# Reading side-chain swaps in a minibinder against FliS

The target is the flagellar secretion chaperone FliS from Cellvibrionales: MKRRGAAGAYKKISEESLVETADSHELVSLLFRELFNSLSTAEDNFKTGDLVSMRNRITKASRILTGLQGGLDFEHGGEIAGNLAELYGYCIRRLLDSNSKGNVDGVIETKRLMLPIAEAWNTIKK

The starting binder is a 71-residue minibinder: MTELEILDKEAEKLKKEIDERADELLEEFKSDDPDDDRANRALKRLLKVLKAYEKTEYKKKKVEEEEEKKQ

Predicted complex (target, then binder):
């Protein structure tokens, strides 16, 4: 059986940026894992009042989202690639707002919005 | 009601809709019977609400800036 959806949107990340020890699915899975780790750490930093560390984690999360967005295959990924790009762009803007204001609102929202996407990716394993 | 109060109420309603659409999208991926078309439609519904929320927040920002200029 053929599987489609989110996996089709990311084919190009693996073909151009892979090191020999990771395939495309592993690289994207790593980026999702690192994204959620960074977002969760930012929340923890906010709770302890460590805004410098929080902002560093927000910046890392923003860079990961930019990488996920840059890896989208608009030629072969169909309408879903464009929809994902818009979602990632929204999240990046929300993270920037939280970084500017020194709060976690955008971090919490980004985790909320990205959870379904990461779940879809994890279910596409061969 | 002031324009800002109207926009604030609209923004609050849209935030709740964002949560509902995100839940719907998550449920499509947790389903025992996954369907890419339903998932994509759920994603599109979420994006539509996100765009409306951003537009509303932009309007609020413009109203606030206009009120600051009056002072």
């Amino acid at each position: 059986m053929k599987r489609r959806g989110a996996a089709g949107a990311y084919k190009k990340i693996s073909e151009e940026s892979l090191v020999e020890t990771a395939d495309s699915h592993e690289l994207v899975s790593l980026l999702f894992r690192e994204l959620f780790n960074s977002l969760s750490t930012a929340e923890d930093n906010f709770k302890t009042g460590d805004l410098v560390s929080m902002r560093n984690r927000i910046t890392k999360a923003s860079r990961i989202l930019t990488g996920l967005q840059g890896g989208l295959d608009f030629e072969h990924g169909g309408e879903i690639a464009g929809n994902l790009a818009e979602l990632y762009g929204y999240c990046i803007r929300r993270l920037l707002d939280s970084n500017s204001k020194g709060n976690v609102d955008g971090v919490i929202e980004t985790k909320r919005l990205m959870l379904p996407i990461a779940e879809a990716w994890n279910t596409i394993k061969k | 009601m002031t324009e800002l109060e109207i926009l604030d109420k609209e923004a609050e309603k849209l935030k709740k809709e964002i949560d509902e659409r995100a839940d719907e999208l998550l449920e499509e991926f947790k389903s025992d019977d996954p369907d890419d078309d339903r998932a994509n439609r759920a994603l599109k519904r979420l994006l539509k609400v996100l765009k409306a929320y951003e537009k509303t927040e932009y309007k609020k920002k413009k109203v606030e800036e206009e009120e600051e200029k009056k002072q």

The site is a helical surface of FliS, where hydrophobic I80, L84, L87, Y90, L113, P116 and I117 lie among charged E79, E86, R93, R112 and E119. The binder faces it with helix 1 and helix 2. All structures and binding outcomes here come from prediction, and none is measured.

Swaps always name binder residues. Each design is built on, and compared with, the best so far, called the working design.

## 1. D23R + L25S

In helix 1, D23 has no steady contact and L25 rests on the target's P116. The design ranks far lower, with no reliable binding pose. Lost hydrophobic contact or the reversed charge could be responsible.

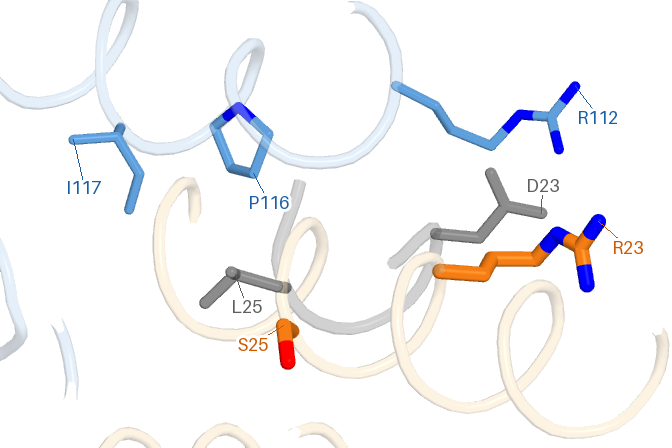
D23R + L25S near target R112, P116 and I117, with old side chains gray, new ones orange and target residues blue. Here and below, any dashes link polar atoms that lie close in one sampled model; a bond that most other predictions lack is treated as absent in the text.

## 2. D19R + L50E

D19 in helix 1 grazes target R112, while L50 in helix 2 sits against target Y90 and L113. This pair ranks much worse and cannot be placed with confidence. Putting a carboxylate on a hydrophobic patch is probably costly, though R19 may also repel R112.

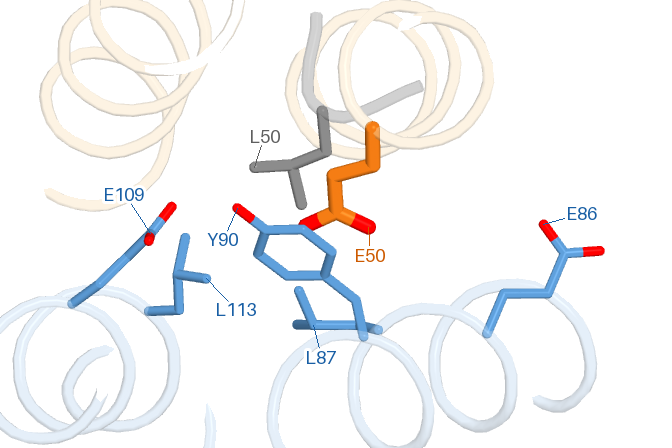
L50E beside target L87, Y90 and L113.

## 3. D23S + L26T + F29I + L46S

D23 makes no lasting contact. L26 touches target P116 and E119, F29 covers P116 and A120, and L46 meets L113. Predicted affinity drops sharply, and the pose is uncertain. Shrinking three hydrophobic side chains together plausibly removes too much packing.

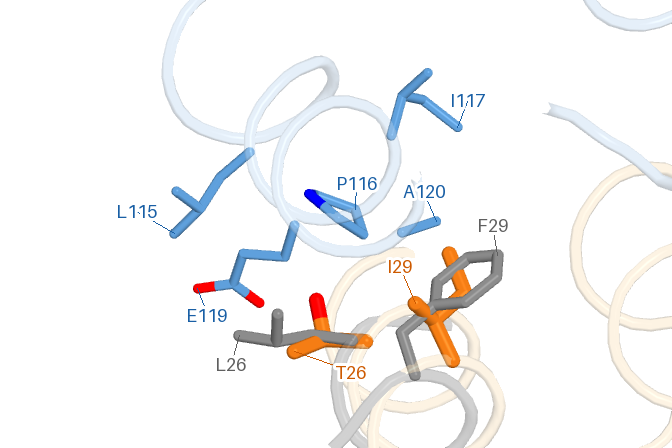
L26T + F29I with target P116, E119 and A120.

## 4. L50M

Only L50, the contact with target Y90 and L113, changes. The design ranks lower and lacks a dependable pose. Flexible methionine may fit less well than leucine in these particular surroundings.

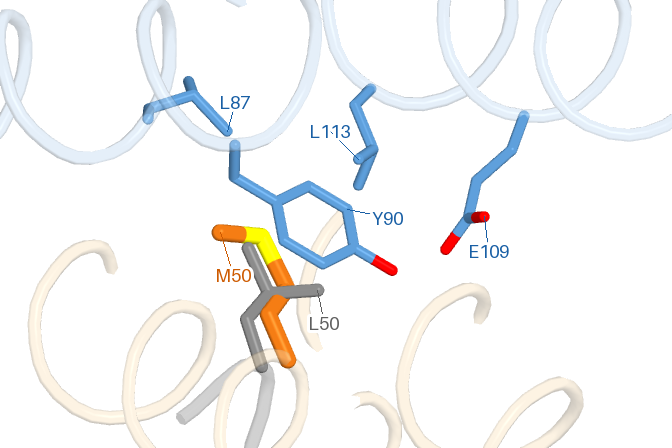
L50M next to target Y90 and L113.

## 5. P34F

P34 lies in the loop between the helices, without a steady target contact. The ranking is essentially unchanged, so the working design stays. The new ring only brushes target R3 and G5, apparently too little to matter.

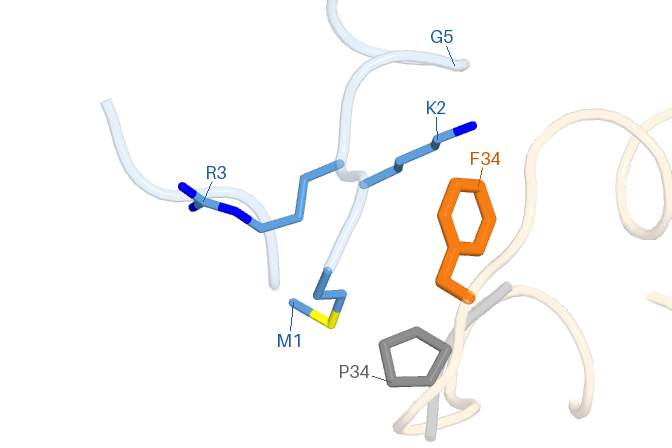
P34F near target R3 and G5.

## 6. L50I + E54Q

L50 contacts target Y90 and L113, and E54, one turn along, leans on Y90 and forms a salt bridge with R93. Together the swaps rank far worse, leaving no trustworthy pose. Glutamine cannot keep that charge pair, a possible cause, but neither swap is isolated.

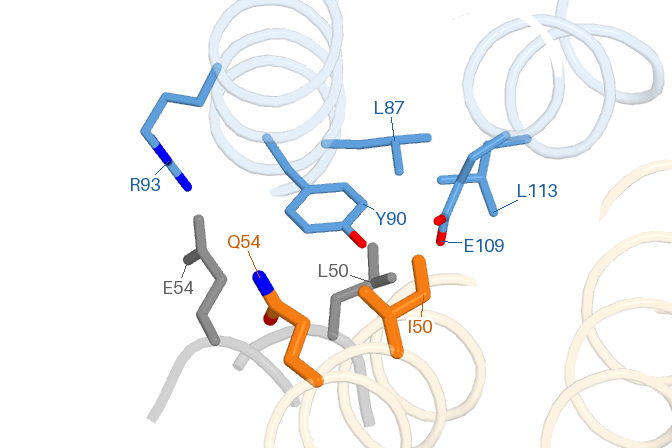
L50I + E54Q with target Y90, R93 and L113.

## 7. L26E

L26 lies against target P116 and E119. The swap is expected to enhance affinity, and this becomes the working design.

E26 still touches P116, though its negative charge is close to E119. Elsewhere, binder K30 gains a salt bridge with E119, F29 reaches target I117, and L43 reaches target L87. These additions suggest a better seating of both helices that outweighs the repulsion.

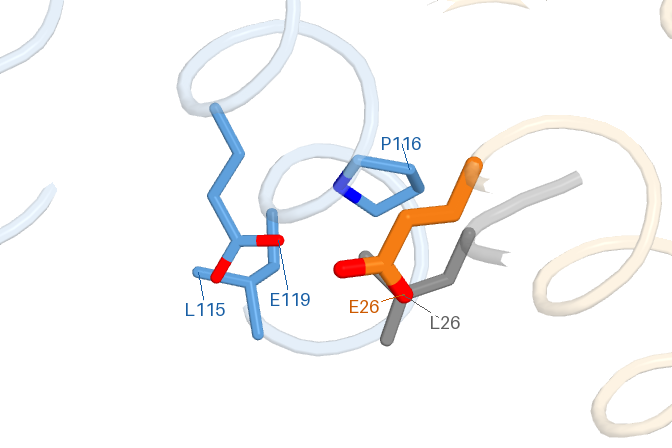
L26E beside target P116 and E119.

## 8. P34F + D36L

In the working design, P34 touches target R4, and D36 in helix 2 hydrogen-bonds to the backbone of target G5. The pair ranks higher and is carried forward.

F34 has no steady contact, while L36 settles onto target I80. Binder N40 loses some packing against E79. Since P34F alone was neutral on the earlier background, the new hydrophobic contact at 36 is the likelier source of the gain.

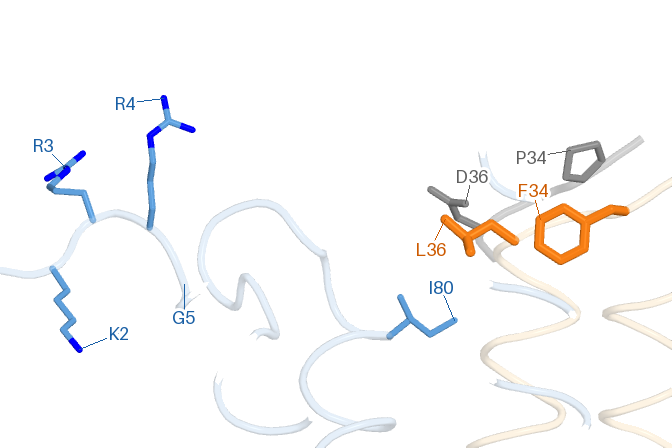
P34F + D36L with target R4, G5 and I80.

## 9. E26K + L43E + L47F + L50M

E26 touches target P116 near E119. Along helix 2, L43 meets target N83 and L84, L47 meets N83, E86 and L87, and L50 meets Y90 and L113. The result ranks far lower, with no convincing pose. A buried charge at 43 or a bulky ring at 47 could disrupt the central packing, and L50M has already ranked lower alone.

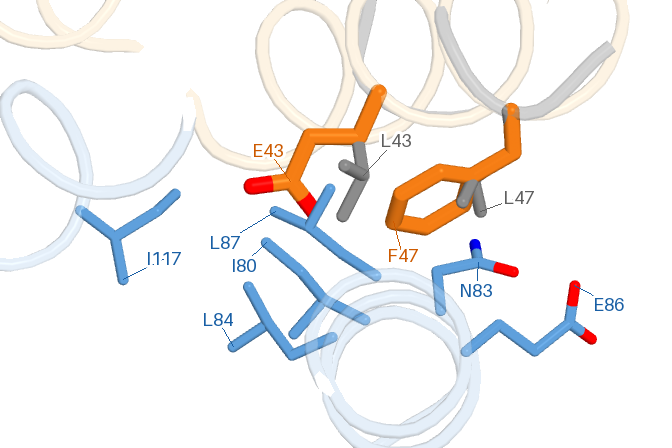
L43E + L47F, laid onto the earlier design's pose, with target N83, L84 and L87.

## 10. E26M + L36E + L50P + K51R

E26 rests on target P116, L36 on I80, and L50 on Y90 and L113, while K51 pairs with E86. A large reduction in affinity is predicted.

M26 touches target L115, P116 and E119, R51 keeps the salt bridge, and binder I18 and L25 gain contacts. However, E36 trades I80 for G5, and P50 retains only Y90. Those losses, along with proline's tendency to break helices, may explain the fall.

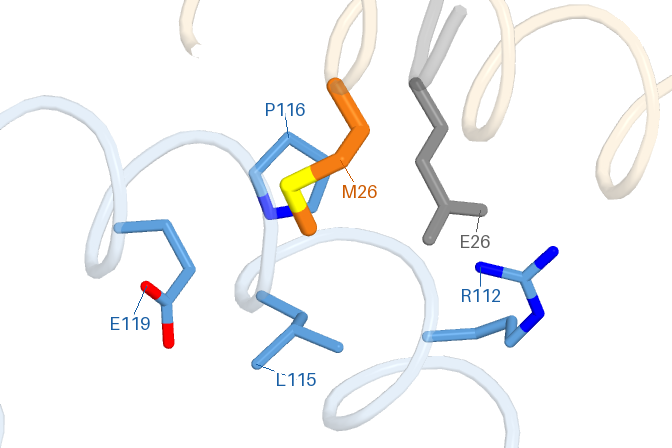
E26M near target L115, P116 and E119.

## 11. A22W + L50R

A22 in helix 1 makes only glancing contact with target R112, and L50 lies on Y90 and L113. The design ranks much worse, and its placement is unreliable. Arginine brings charge to the hydrophobic patch, and tryptophan may crowd the interface.

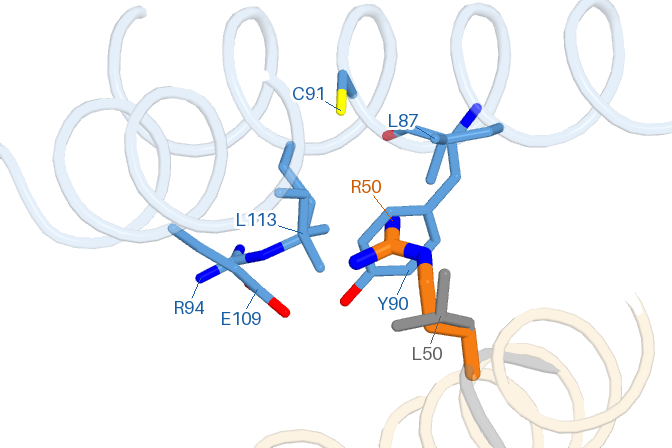
L50R, laid onto the earlier design's pose, with target L87, Y90 and L113.

## 12. F29L + L50I

F29 covers target P116, I117 and A120, and L50 touches Y90 and L113. This combination ranks better and takes over as the working design.

L29 keeps the same partners, while I50 holds only Y90, and binder K15 comes near the like-charged target R94. The contacts do not explain the gain. Isoleucine is evidently acceptable here, which casts more suspicion on E54Q in design 6.

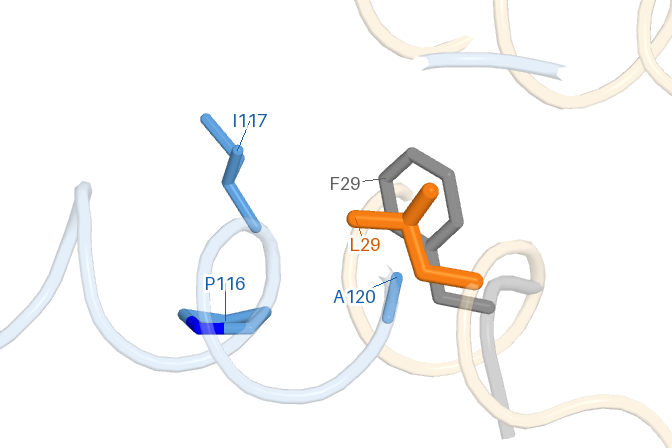
F29L against target P116, I117 and A120.

## 13. K44I + L47T + I50L + E54D

K44 forms a salt bridge with target E79, and E54 forms one with R93. L47 contacts target N83, E86 and L87, and I50 contacts Y90. These swaps are expected to reduce affinity greatly, and no clear pose emerges. Removing one charge, shortening another and putting a small polar residue at 47 could each weaken helix 2's hold.

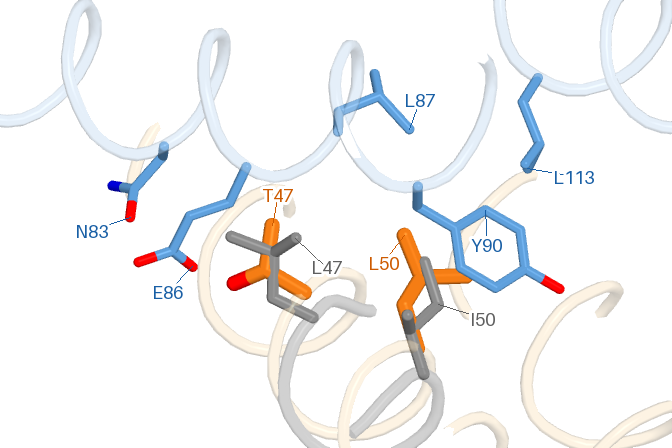
L47T + I50L with target N83, L87 and Y90.

## 14. L36I + N40G

L36 and N40 both touch target I80, and N40 also hydrogen-bonds to E79 and N83. The design falls far lower in the ranking. I36 still reaches I80, but G40 has no steady contact. The missing hydrogen bonds and glycine's poor helix propensity make N40G the likelier cause.

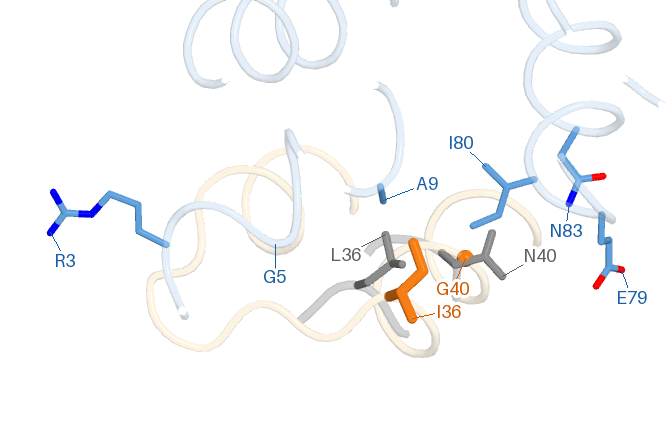
L36I + N40G near target E79, I80 and N83.

## 15. D35N + A39V + K51R + K61E

Loop residue D35 and helix 2 residues A39 and K61 have no steady contacts, while K51 pairs with target E86. The set ranks higher, and all of it enters the working design.

R51 preserves the salt bridge, V39 lightly touches target I80, and N35 and E61 remain free of steady contact. Arginine's broader charged group or the extra hydrophobic surface might help, but no single swap can be credited.

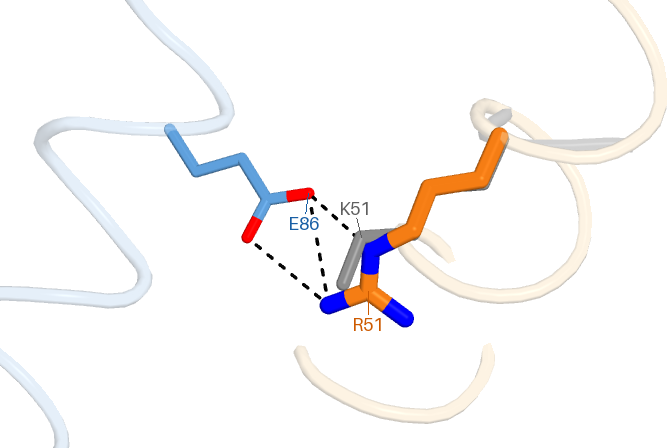
K51R with target E86.

## 16. F34A + I50M

F34 has no steady contact, and I50 rests on target Y90. The design ranks about level, so neither swap is kept.

A34 also lacks contact, while M50 spans target L87, Y90 and L113. Binder A22 gains contact with R112, and K44 loses packing against E79. More contact need not improve the prediction, and the contrast with design 4 suggests that methionine's effect depends on its surroundings.

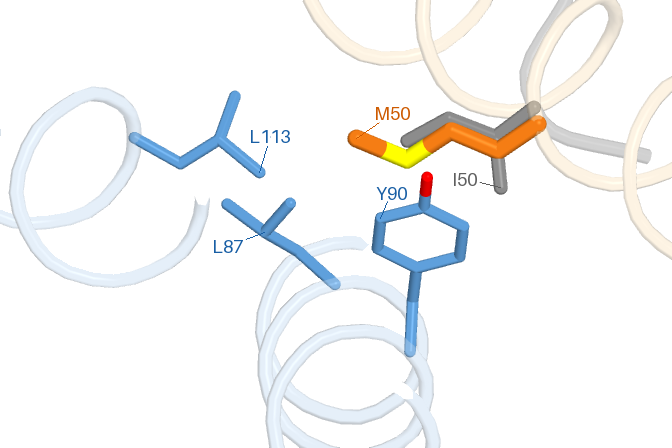
I50M beside target L87, Y90 and L113.

## What the predictions favor

The best overall is design 15, which ranks far higher than the start and has a confidently predicted interface: MTELEILDKEAEKLKKEIDERADELEEELKSDDFNLDRVNRALKRLLKVIRAYEKTEYKKEKVEEEEEKKQ

It carries L26E + F29L + P34F + D35N + D36L + A39V + L50I + K51R + K61E.

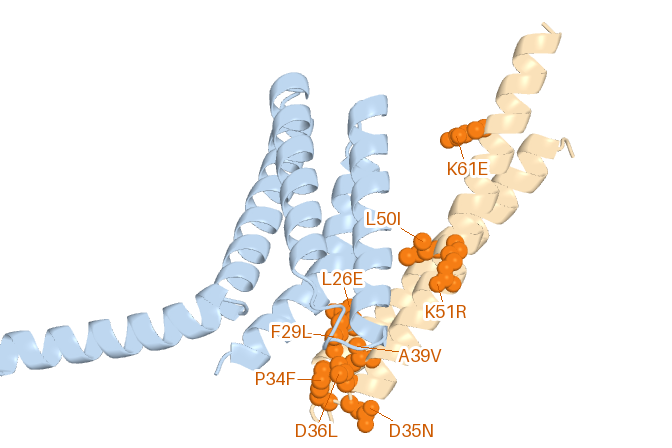
The final complex, with the target pale blue, the binder pale orange and side chains that differ from the start as orange spheres.

The predictions favor an aliphatic strip on binder helix 2: L36 on target I80, L43 and L47 around N83 and L87, and I50 on Y90. Helix 1 adds L29 over target P116, I117 and A120.

Polar partners line this strip. Binder N40 hydrogen-bonds to target E79 and N83, K44 pairs with E79, R51 with E86, and E54 with R93. On helix 1, binder D23 and E26 both pair with target R112 in the final model, and K30 pairs with E119. Loop position 34 appears permissive.

The patterns to avoid are charge or proline at 50, charged or small polar residues elsewhere in the strip, glycine at 40, and weakened salt bridges. Most of these appeared in combined swaps, so their individual costs remain inferences.